The target was the RNA 2',3'-cyclic phosphodiesterase from Coprothermobacter: MRLFFGIPVSEEVRAFYIETLKPQLEAEFIGKFVETENLHITMLFLGEVEKVDFLNEVKENLKAITHFQVTVGGYGYFGRPPRVLFMDVTRGIDDLTVVHDAICRSMKIRDTRFAPHVTLARIKKSPRDIDAVLELMPHKEFSWLVPSVVLYESKLTSKGPIYTVFEEIRLKAL

The starting design was a 79-residue minibinder: GYFEIMFRALDAAQSFFARAGYIPDNEDLEEVYVALEAVYEEGDKEALRKVLKKKLDVDDEEFDRLFEKFFEEIEEIMQ

Here is the predicted structure of the unmutated complex.
Amino acid sequence: MRLFFGIPVSEEVRAFYIETLKPQLEAEFIGKFVETENLHITMLFLGEVEKVDFLNEVKENLKAITHFQVTVGGYGYFGRPPRVLFMDVTRGIDDLTVVHDAICRSMKIRDTRFAPHVTLARIKKSPRDIDAVLELMPHKEFSWLVPSVVLYESKLTSKGPIYTVFEEIRLKAL
Amino acid sequence: GYFEIMFRALDAAQSFFARAGYIPDNEDLEEVYVALEAVYEEGDKEALRKVLKKKLDVDDEEFDRLFEKFFEEIEEIMQ
């Protein structure tokens, strides 16, 4: 099984993406845009996993973490030339890092790279002045309360990846 | 065990991308993971090189320097 831990974005973010942001980005960028239902913040990519023996310890360690707010907004890109467009995480990075580190400790692994973001698209062709274009995009922030971390199974199809919930891991209610 | 080796190899691959100014998404990581499996099972260094080169648009000499250092790290992890 190809597994990763993630946090799905809110319905408000999905609505903004499909109704407003994606059409405007598609006018300026050529690439593959993430399916609306797949929008998420990646917490930890695991790769191929045969057994989920780690799951009980992850659940024990995460249940001590109280629900927290996450805010997304603003735009960035990775790559020279730009290859990935993303929406930034502007609040809740410390709480996301606590969750990420708890998962890593529970699994007895070290992950030296944690840069939470919401991938919007993989770019094939970008405008000459990408920063100017991104400045003109709608600038809204969206906040939501994170109730759980999801362990997703990823399956590649001819239409792109399908993420299915393998396990939902509840955090501590407020 | 195999999971820990492959996870460390994937973490090293993420560091390689970061040095080139790129953060891979999950689809990128899945493709790189398959290439790392080919290195582990068959020693297929060229499968890994091709996958990484496709995702980056850096000068061939710069890519080769970065890749050779990265591959030395992969060899140490997979011993």

The site ran across the target's strands and neighbouring loops. On the binder's first helix, Phe3, Phe7 and Leu10 covered a hydrophobic patch formed by target Leu44, Phe45, Leu46, Val49, Met107 and Ile109, while binder Asp11 and Gln14 faced the target loop carrying Asp111, Thr112 and Arg113. The second helix crossed target Phe4 and Phe45, with acidic side chains reaching the target's Arg2 and Arg122. The loop between these helices lay against target Phe78. All structures and binding effects described here were computed, not measured.

The Q14K variant was predicted to be a far stronger binder than the starting design. Binder Gln14 had only rested against target Arg113; lysine kept that contact and added a salt bridge to target Asp111. The positive charge probably also offset the repulsion between that aspartate and binder Asp11. Farther off, binder Glu30 gained a salt bridge to target Arg2. This mutant became the running best.

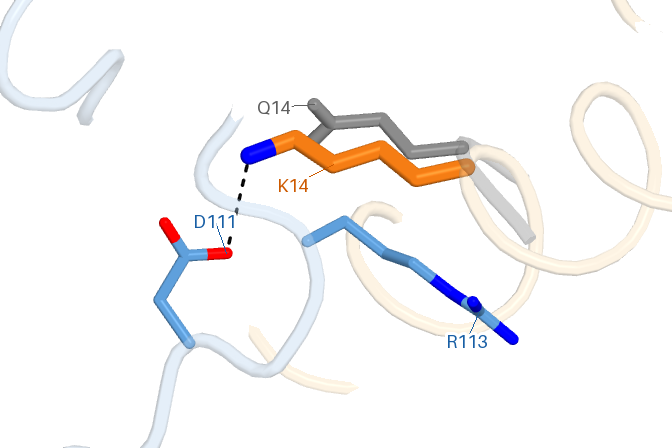
Q14K beside target Asp111 and Arg113, with the old side chain in gray, the new one in orange and target residues in blue. Throughout, dashed lines are the polar contacts of just the one model drawn; the text counts only contacts that most of the models share.

The D11S, E30G mutant was expected to bind far less avidly than the running best. It could not be placed reliably on the target. Binder Asp11 had hydrogen-bonded to target Thr112, and binder Glu30 had engaged target Arg2, Phe45 and Ser154. Both swaps removed a carboxylate, and glycine may also have loosened the second helix, but their effects could not be separated.

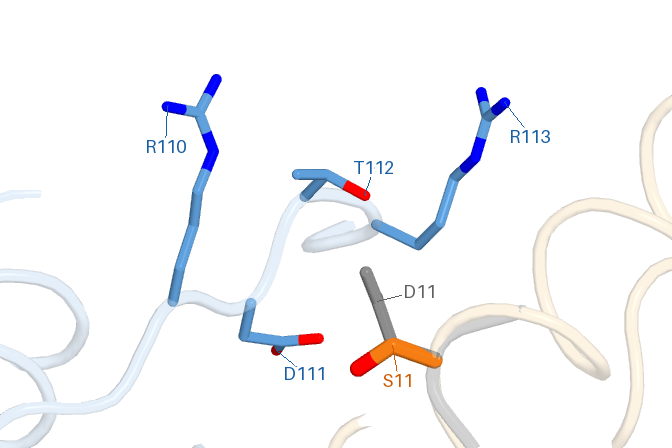
D11S, laid onto the earlier design's pose, near target Asp111, Thr112 and Arg113.

The short version for F3H with D11Y: likely much worse binding. Binder His3 left target Leu46, Val49 and Met107 for a hydrogen bond to the backbone of target Glu48. Binder Tyr11 reached target Leu44, Phase45 and Ile109 but gave up the bonds to Thr112. The new contacts apparently did not repay those lost.

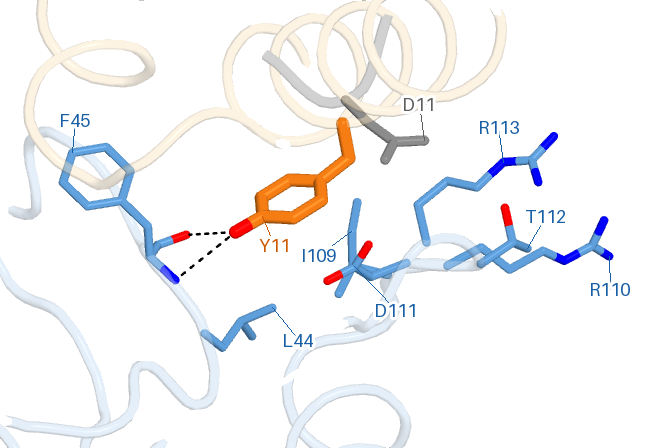
D11Y among target Leu44, Phe45, Ile109, Asp111 and Thr112.

Following I23Q, the target was predicted to be bound worse than by the running best. In the binder's loop, Ile23 had touched target Phe78 and Ala115, whereas glutamine kept only Phe78. Reduced hydrophobic contact may explain the drop, along with the loss of binder Glu30's salt bridge to target Arg2.

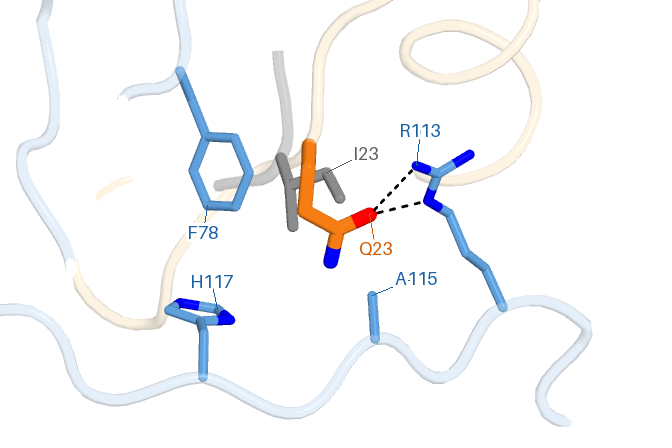
I23Q with target Phe78, Arg113, Ala115 and His117.

The A18V variant was modelled as a weaker binder than the running best. Both side chains leaned on target Arg113 from the first helix, so the local contacts offered no explanation. Valine's poor fit to helices may have mattered, and binder Glu30 also lost its hold on target Arg2.

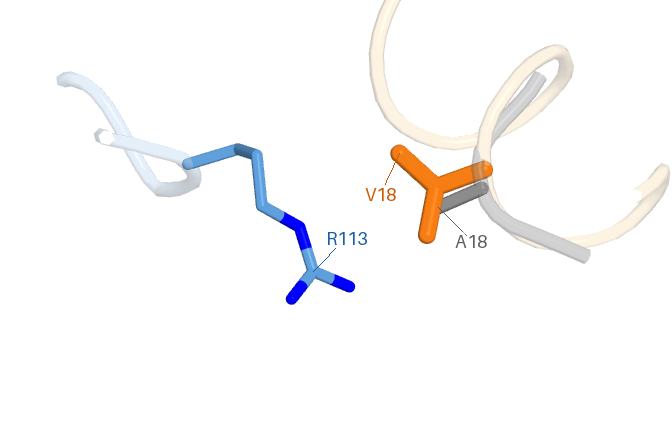
A18V next to target Arg113.

The K14I mutant was expected to bind far less avidly than the running best. No dependable bound arrangement emerged for it. Isoleucine could not replace binder Lys14's salt bridge to target Asp111, and presumably left that acid uncompensated near binder Asp11.

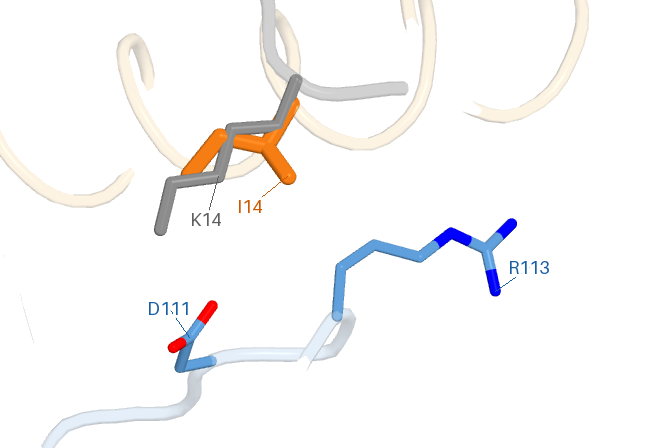
K14I with target Asp111 and Arg113.

For K14Y, the prediction was much worse binding. Binder Tyr14 lay against target Arg113 and hydrogen-bonded to its backbone, but the salt bridge to target Asp111 was gone, as was binder Asp11's bond to the backbone of target Thr112. With glutamine, isoleucine and tyrosine all trailing lysine, charge seemed to be what counted here.

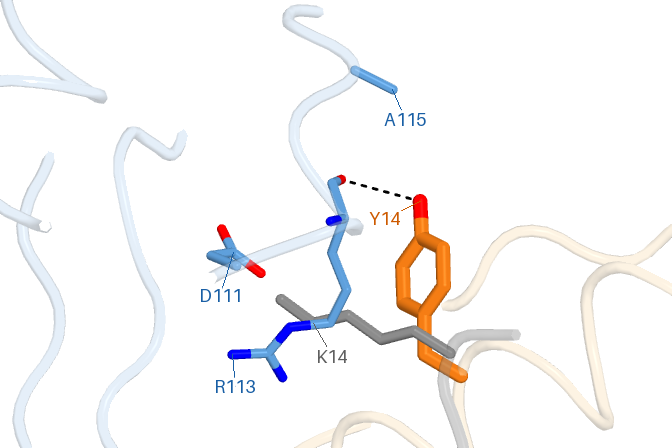
K14Y alongside target Asp111, Arg113 and Ala115.

Following K14Y with E30K, the target was expected to be bound far worse than by the running best. The modelled complex was too uncertain to read. A lysine replacing binder Glu30 would plausibly repel target Arg2, but K14Y had been very costly alone, so the charge reversal's share was unknown.

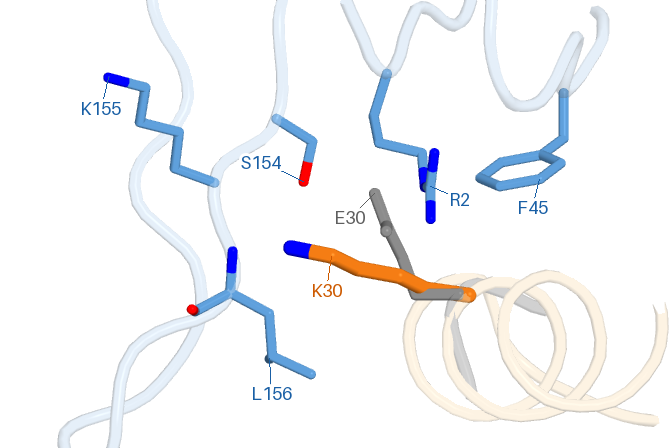
E30K, laid onto the earlier design's pose, near target Arg2, Phe45 and Ser154.

The N26L, K54D variant was predicted to be a stronger binder than the running best. On the second helix, binder Asn26 had hydrogen-bonded to target His40 and Thr42; leucine instead nestled among target Phe4, Phe45 and Tyr163, aromatic surroundings well suited to a nonpolar side chain. On the third helix, binder Lys54 had only grazed target Arg83, while Asp54 made a backbone hydrogen bond to it, perhaps helped by the removal of a like charge. Either swap could have driven the gain, and both were carried forward.

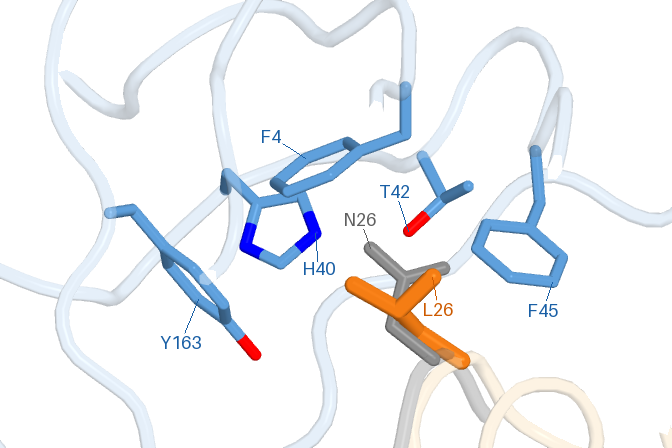
N26L among target Phe4, His40, Thr42, Phe45 and Tyr163.

The F3I mutant was computed to bind far less avidly than the new running best. Binder Phe3 had spanned target Leu46, Val49 and Met107, but isoleucine found no lasting contact, and binder Phe7 shifted from target Leu44 toward Met107. Hydrophobicity without the ring's reach appeared insufficient.

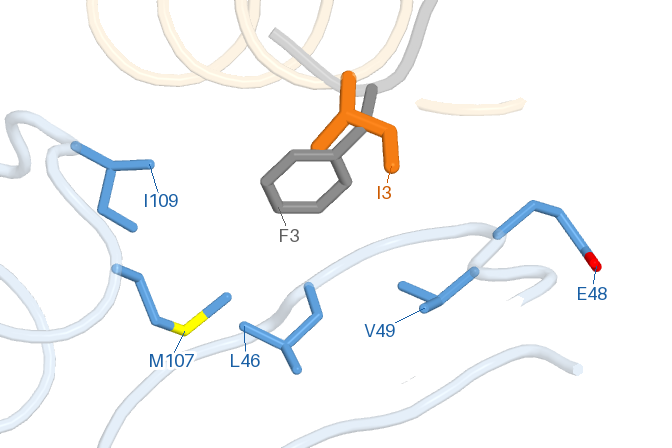
F3I near target Leu46, Val49 and Met107.

The short version for A18Y with Y33D: likely no real change in binding. Binder Tyr18 rested on target Arg113, as alanine had. Binder Asp33 retained the old tyrosine's contacts with target Phe45, Gly47 and the Glu48 backbone, and added a salt bridge to target Arg2. Both swaps may have been tolerated, or their effects may have cancelled; neither was kept.

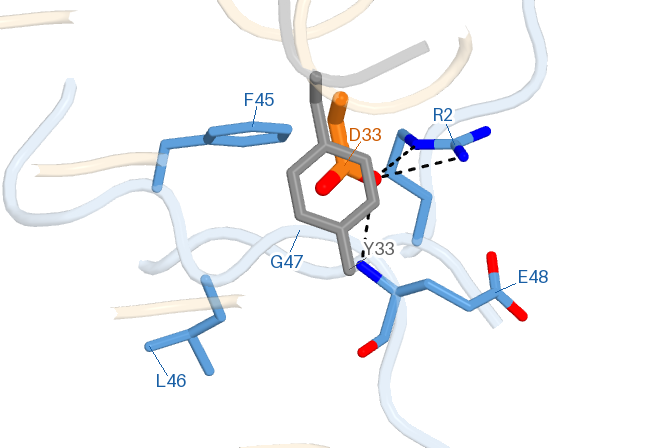
Y33D with target Arg2, Phe45, Gly47 and Glu48.

Following L10F with Y33N, the target was predicted to be bound far worse than by the running best. Binder Phe10 still met target Phe45, but nearby binder Phe7 lost target Leu46. Binder Asn33 hydrogen-bonded to target Arg2 while letting go of Gly47 and Glu48. Crowding at position 10 and lost strand contacts at 33 were both plausible causes.

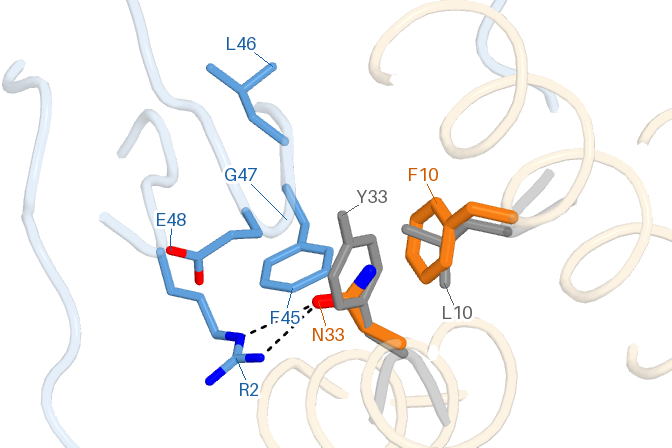
Y33N and L10F with target Arg2, Phe45, Leu46, Gly47 and Glu48.

The L10Q, Y33N variant was modelled as a weaker binder than the running best. Binder Asn33 behaved as before, while binder Gln10 touched target Phe45 and hydrogen-bonded to its backbone. Since this mutant differed from the previous one only at position 10, its milder setback suggested that glutamine fitted there better than phenylalanine.

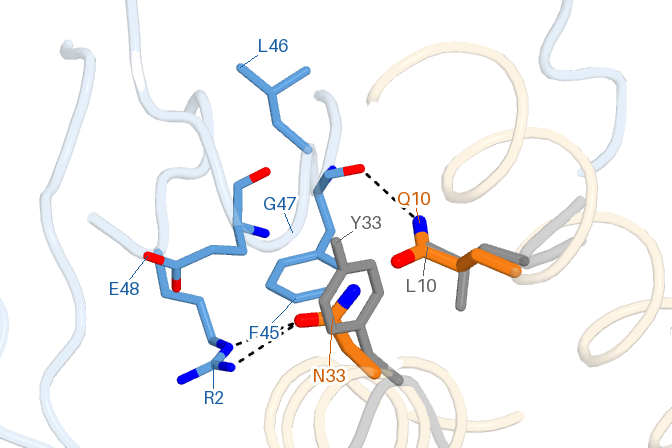
Y33N and L10Q with target Arg2, Phe45, Gly47 and Glu48.

The L10N, I23Q mutant was expected to bind more avidly than the running best. Binder Asn10 scarcely reached target Phe45 and binder Gln23 stayed on target Phe78, so their own contacts explained little. Elsewhere, binder Lys14 gained a hydrogen bond to the backbone of target Thr112, binder Leu26 met target Thr42, and binder Lys55 made a backbone bond to target Arg83, suggesting a small resettling. I23Q alone had hurt, but in a different background, so L10N could not take sole credit. Both swaps were carried forward.

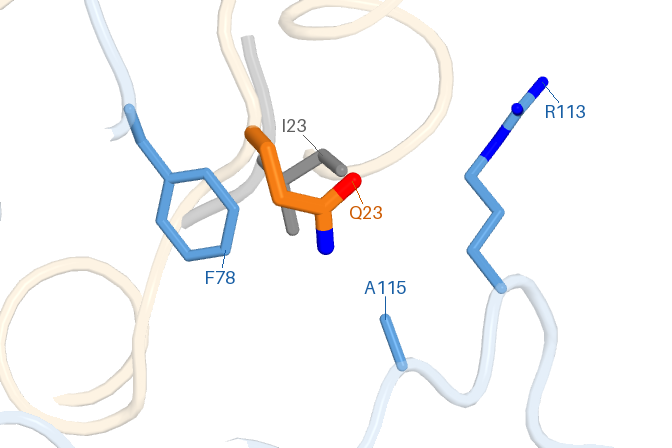
I23Q beside target Phe78, Arg113 and Ala115.

For D28E, the prediction was worse binding. Binder Asp28, on the second helix, had formed a salt bridge with target Arg122, which the longer glutamate only brushed. Binder Asp25 lost its bridge to the same arginine, although binder Glu31 picked one up. With the charge unchanged, the placement of the carboxylate seemed to matter.

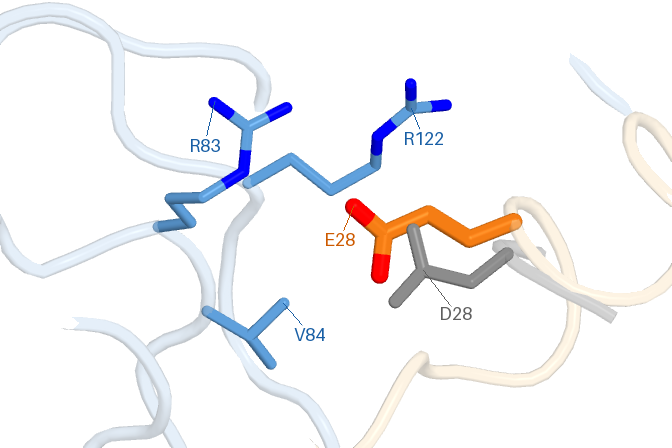
D28E near target Arg83, Val84 and Arg122.

Following L26I with E27V, the target was predicted to be bound about as well as by the running best. Binder Ile26 held target Phe4, Thr42 and Phe45 but not Tyr163. Binder Val27 lay against target Arg122, much as Glu27 had, with no salt bridge to lose at this stage. The largely preserved packing fitted the outcome, and the swaps were not kept.

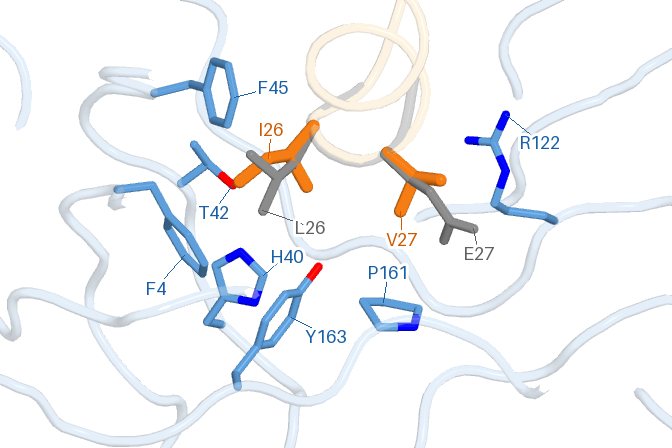
L26I and E27V with target Phe4, Thr42, Phe45, Arg122 and Tyr163.

The F3E, E30D variant was computed to be a far weaker binder than the running best. Binder Glu3 abandoned the hydrophobic patch for the backbone of target Glu50. The shorter binder Asp30 formed a salt bridge with target Arg2 but no longer reached Ser154, and binder Asp11 lost its bonds to target Thr112. The earlier F3I result made the missing ring a likely contributor.

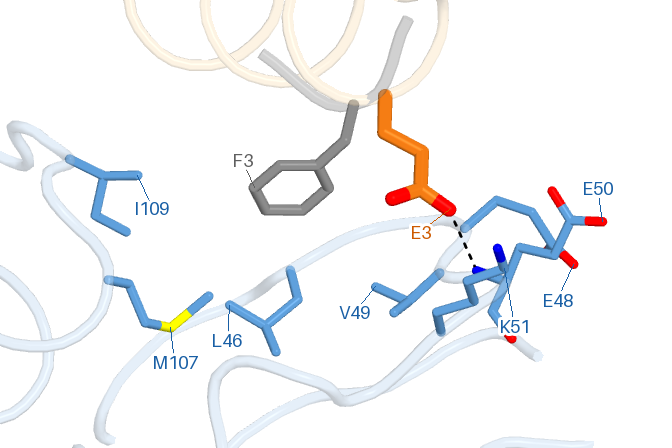
F3E near target Leu46, Val49, Glu50 and Met107.

The Q23I, L26N mutant was expected to bind far less avidly than the running best. Both swaps restored starting residues. Binder Ile23 still touched target Phe78, while binder Asn26 regained its hydrogen bonds to target His40 and Thr42 at the expense of Phe45 and Tyr163. Binder Lys14 also lost its bond to target Thr112. This fitted a preference for nonpolar packing at position 26, without isolating it.

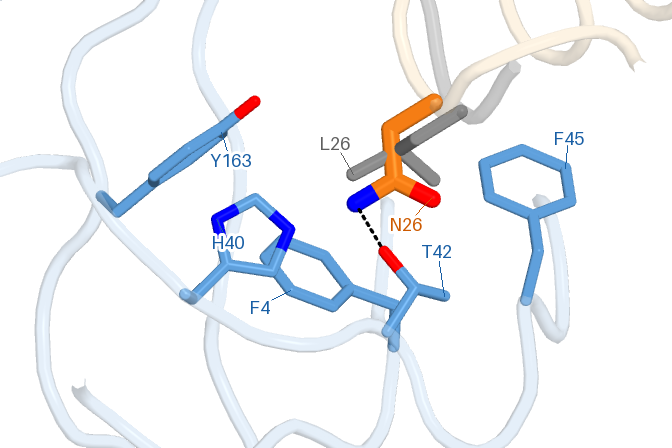
L26N among target Phe4, His40, Thr42, Phe45 and Tyr163.

The best design overall carried L10N, Q14K, I23Q, N26L and K54D, and was predicted to bind far better than the start, with a confidently modelled interface: GYFEIMFRANDAAKSFFARAGYQPDLEDLEEVYVALEAVYEEGDKEALRKVLKDKLDVDDEEFDRLFEKFFEEIEEIMQ

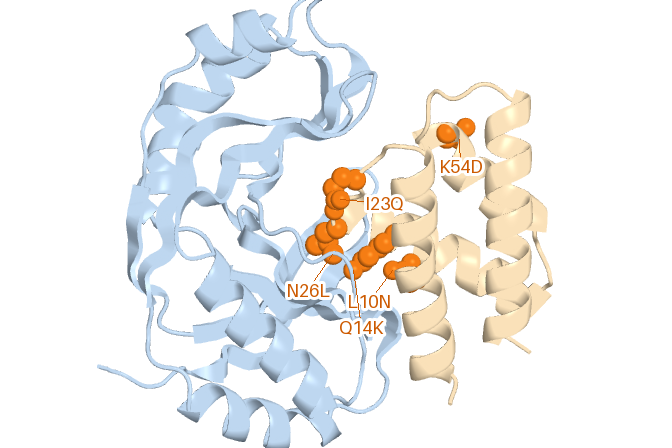
The final complex, with the target in pale blue, the binder in pale orange and side chains that differ from the start as orange spheres.

On the binder's first helix, the predictions favored phenylalanine at position 3, against target Leu46, Val49 and Met107, and lysine at 14, opposite target Asp111. Single swaps supported both, along with alanine over valine at 18. Binder Phe7, never varied, extended the hydrophobic contact, and binder Asp11 held target Thr112.

On the second helix, they favored aspartate at 28 for target Arg122. Paired swaps pointed more tentatively to leucine or isoleucine at 26 for target Phe4 and Phe45, glutamate at 30 for target Arg2 and Ser154, and a residue at 33 able to bond to the backbone of target Glu48, as tyrosine and aspartate did. Binder Asn10, Gln23 and Asp54 were favored only in combination. The changes to avoid, by these predictions, were replacing Phe3, removing the charge at 14 and lengthening Asp28, and probably also stripping the acids at 11 and 30 or placing a bulky ring at 10.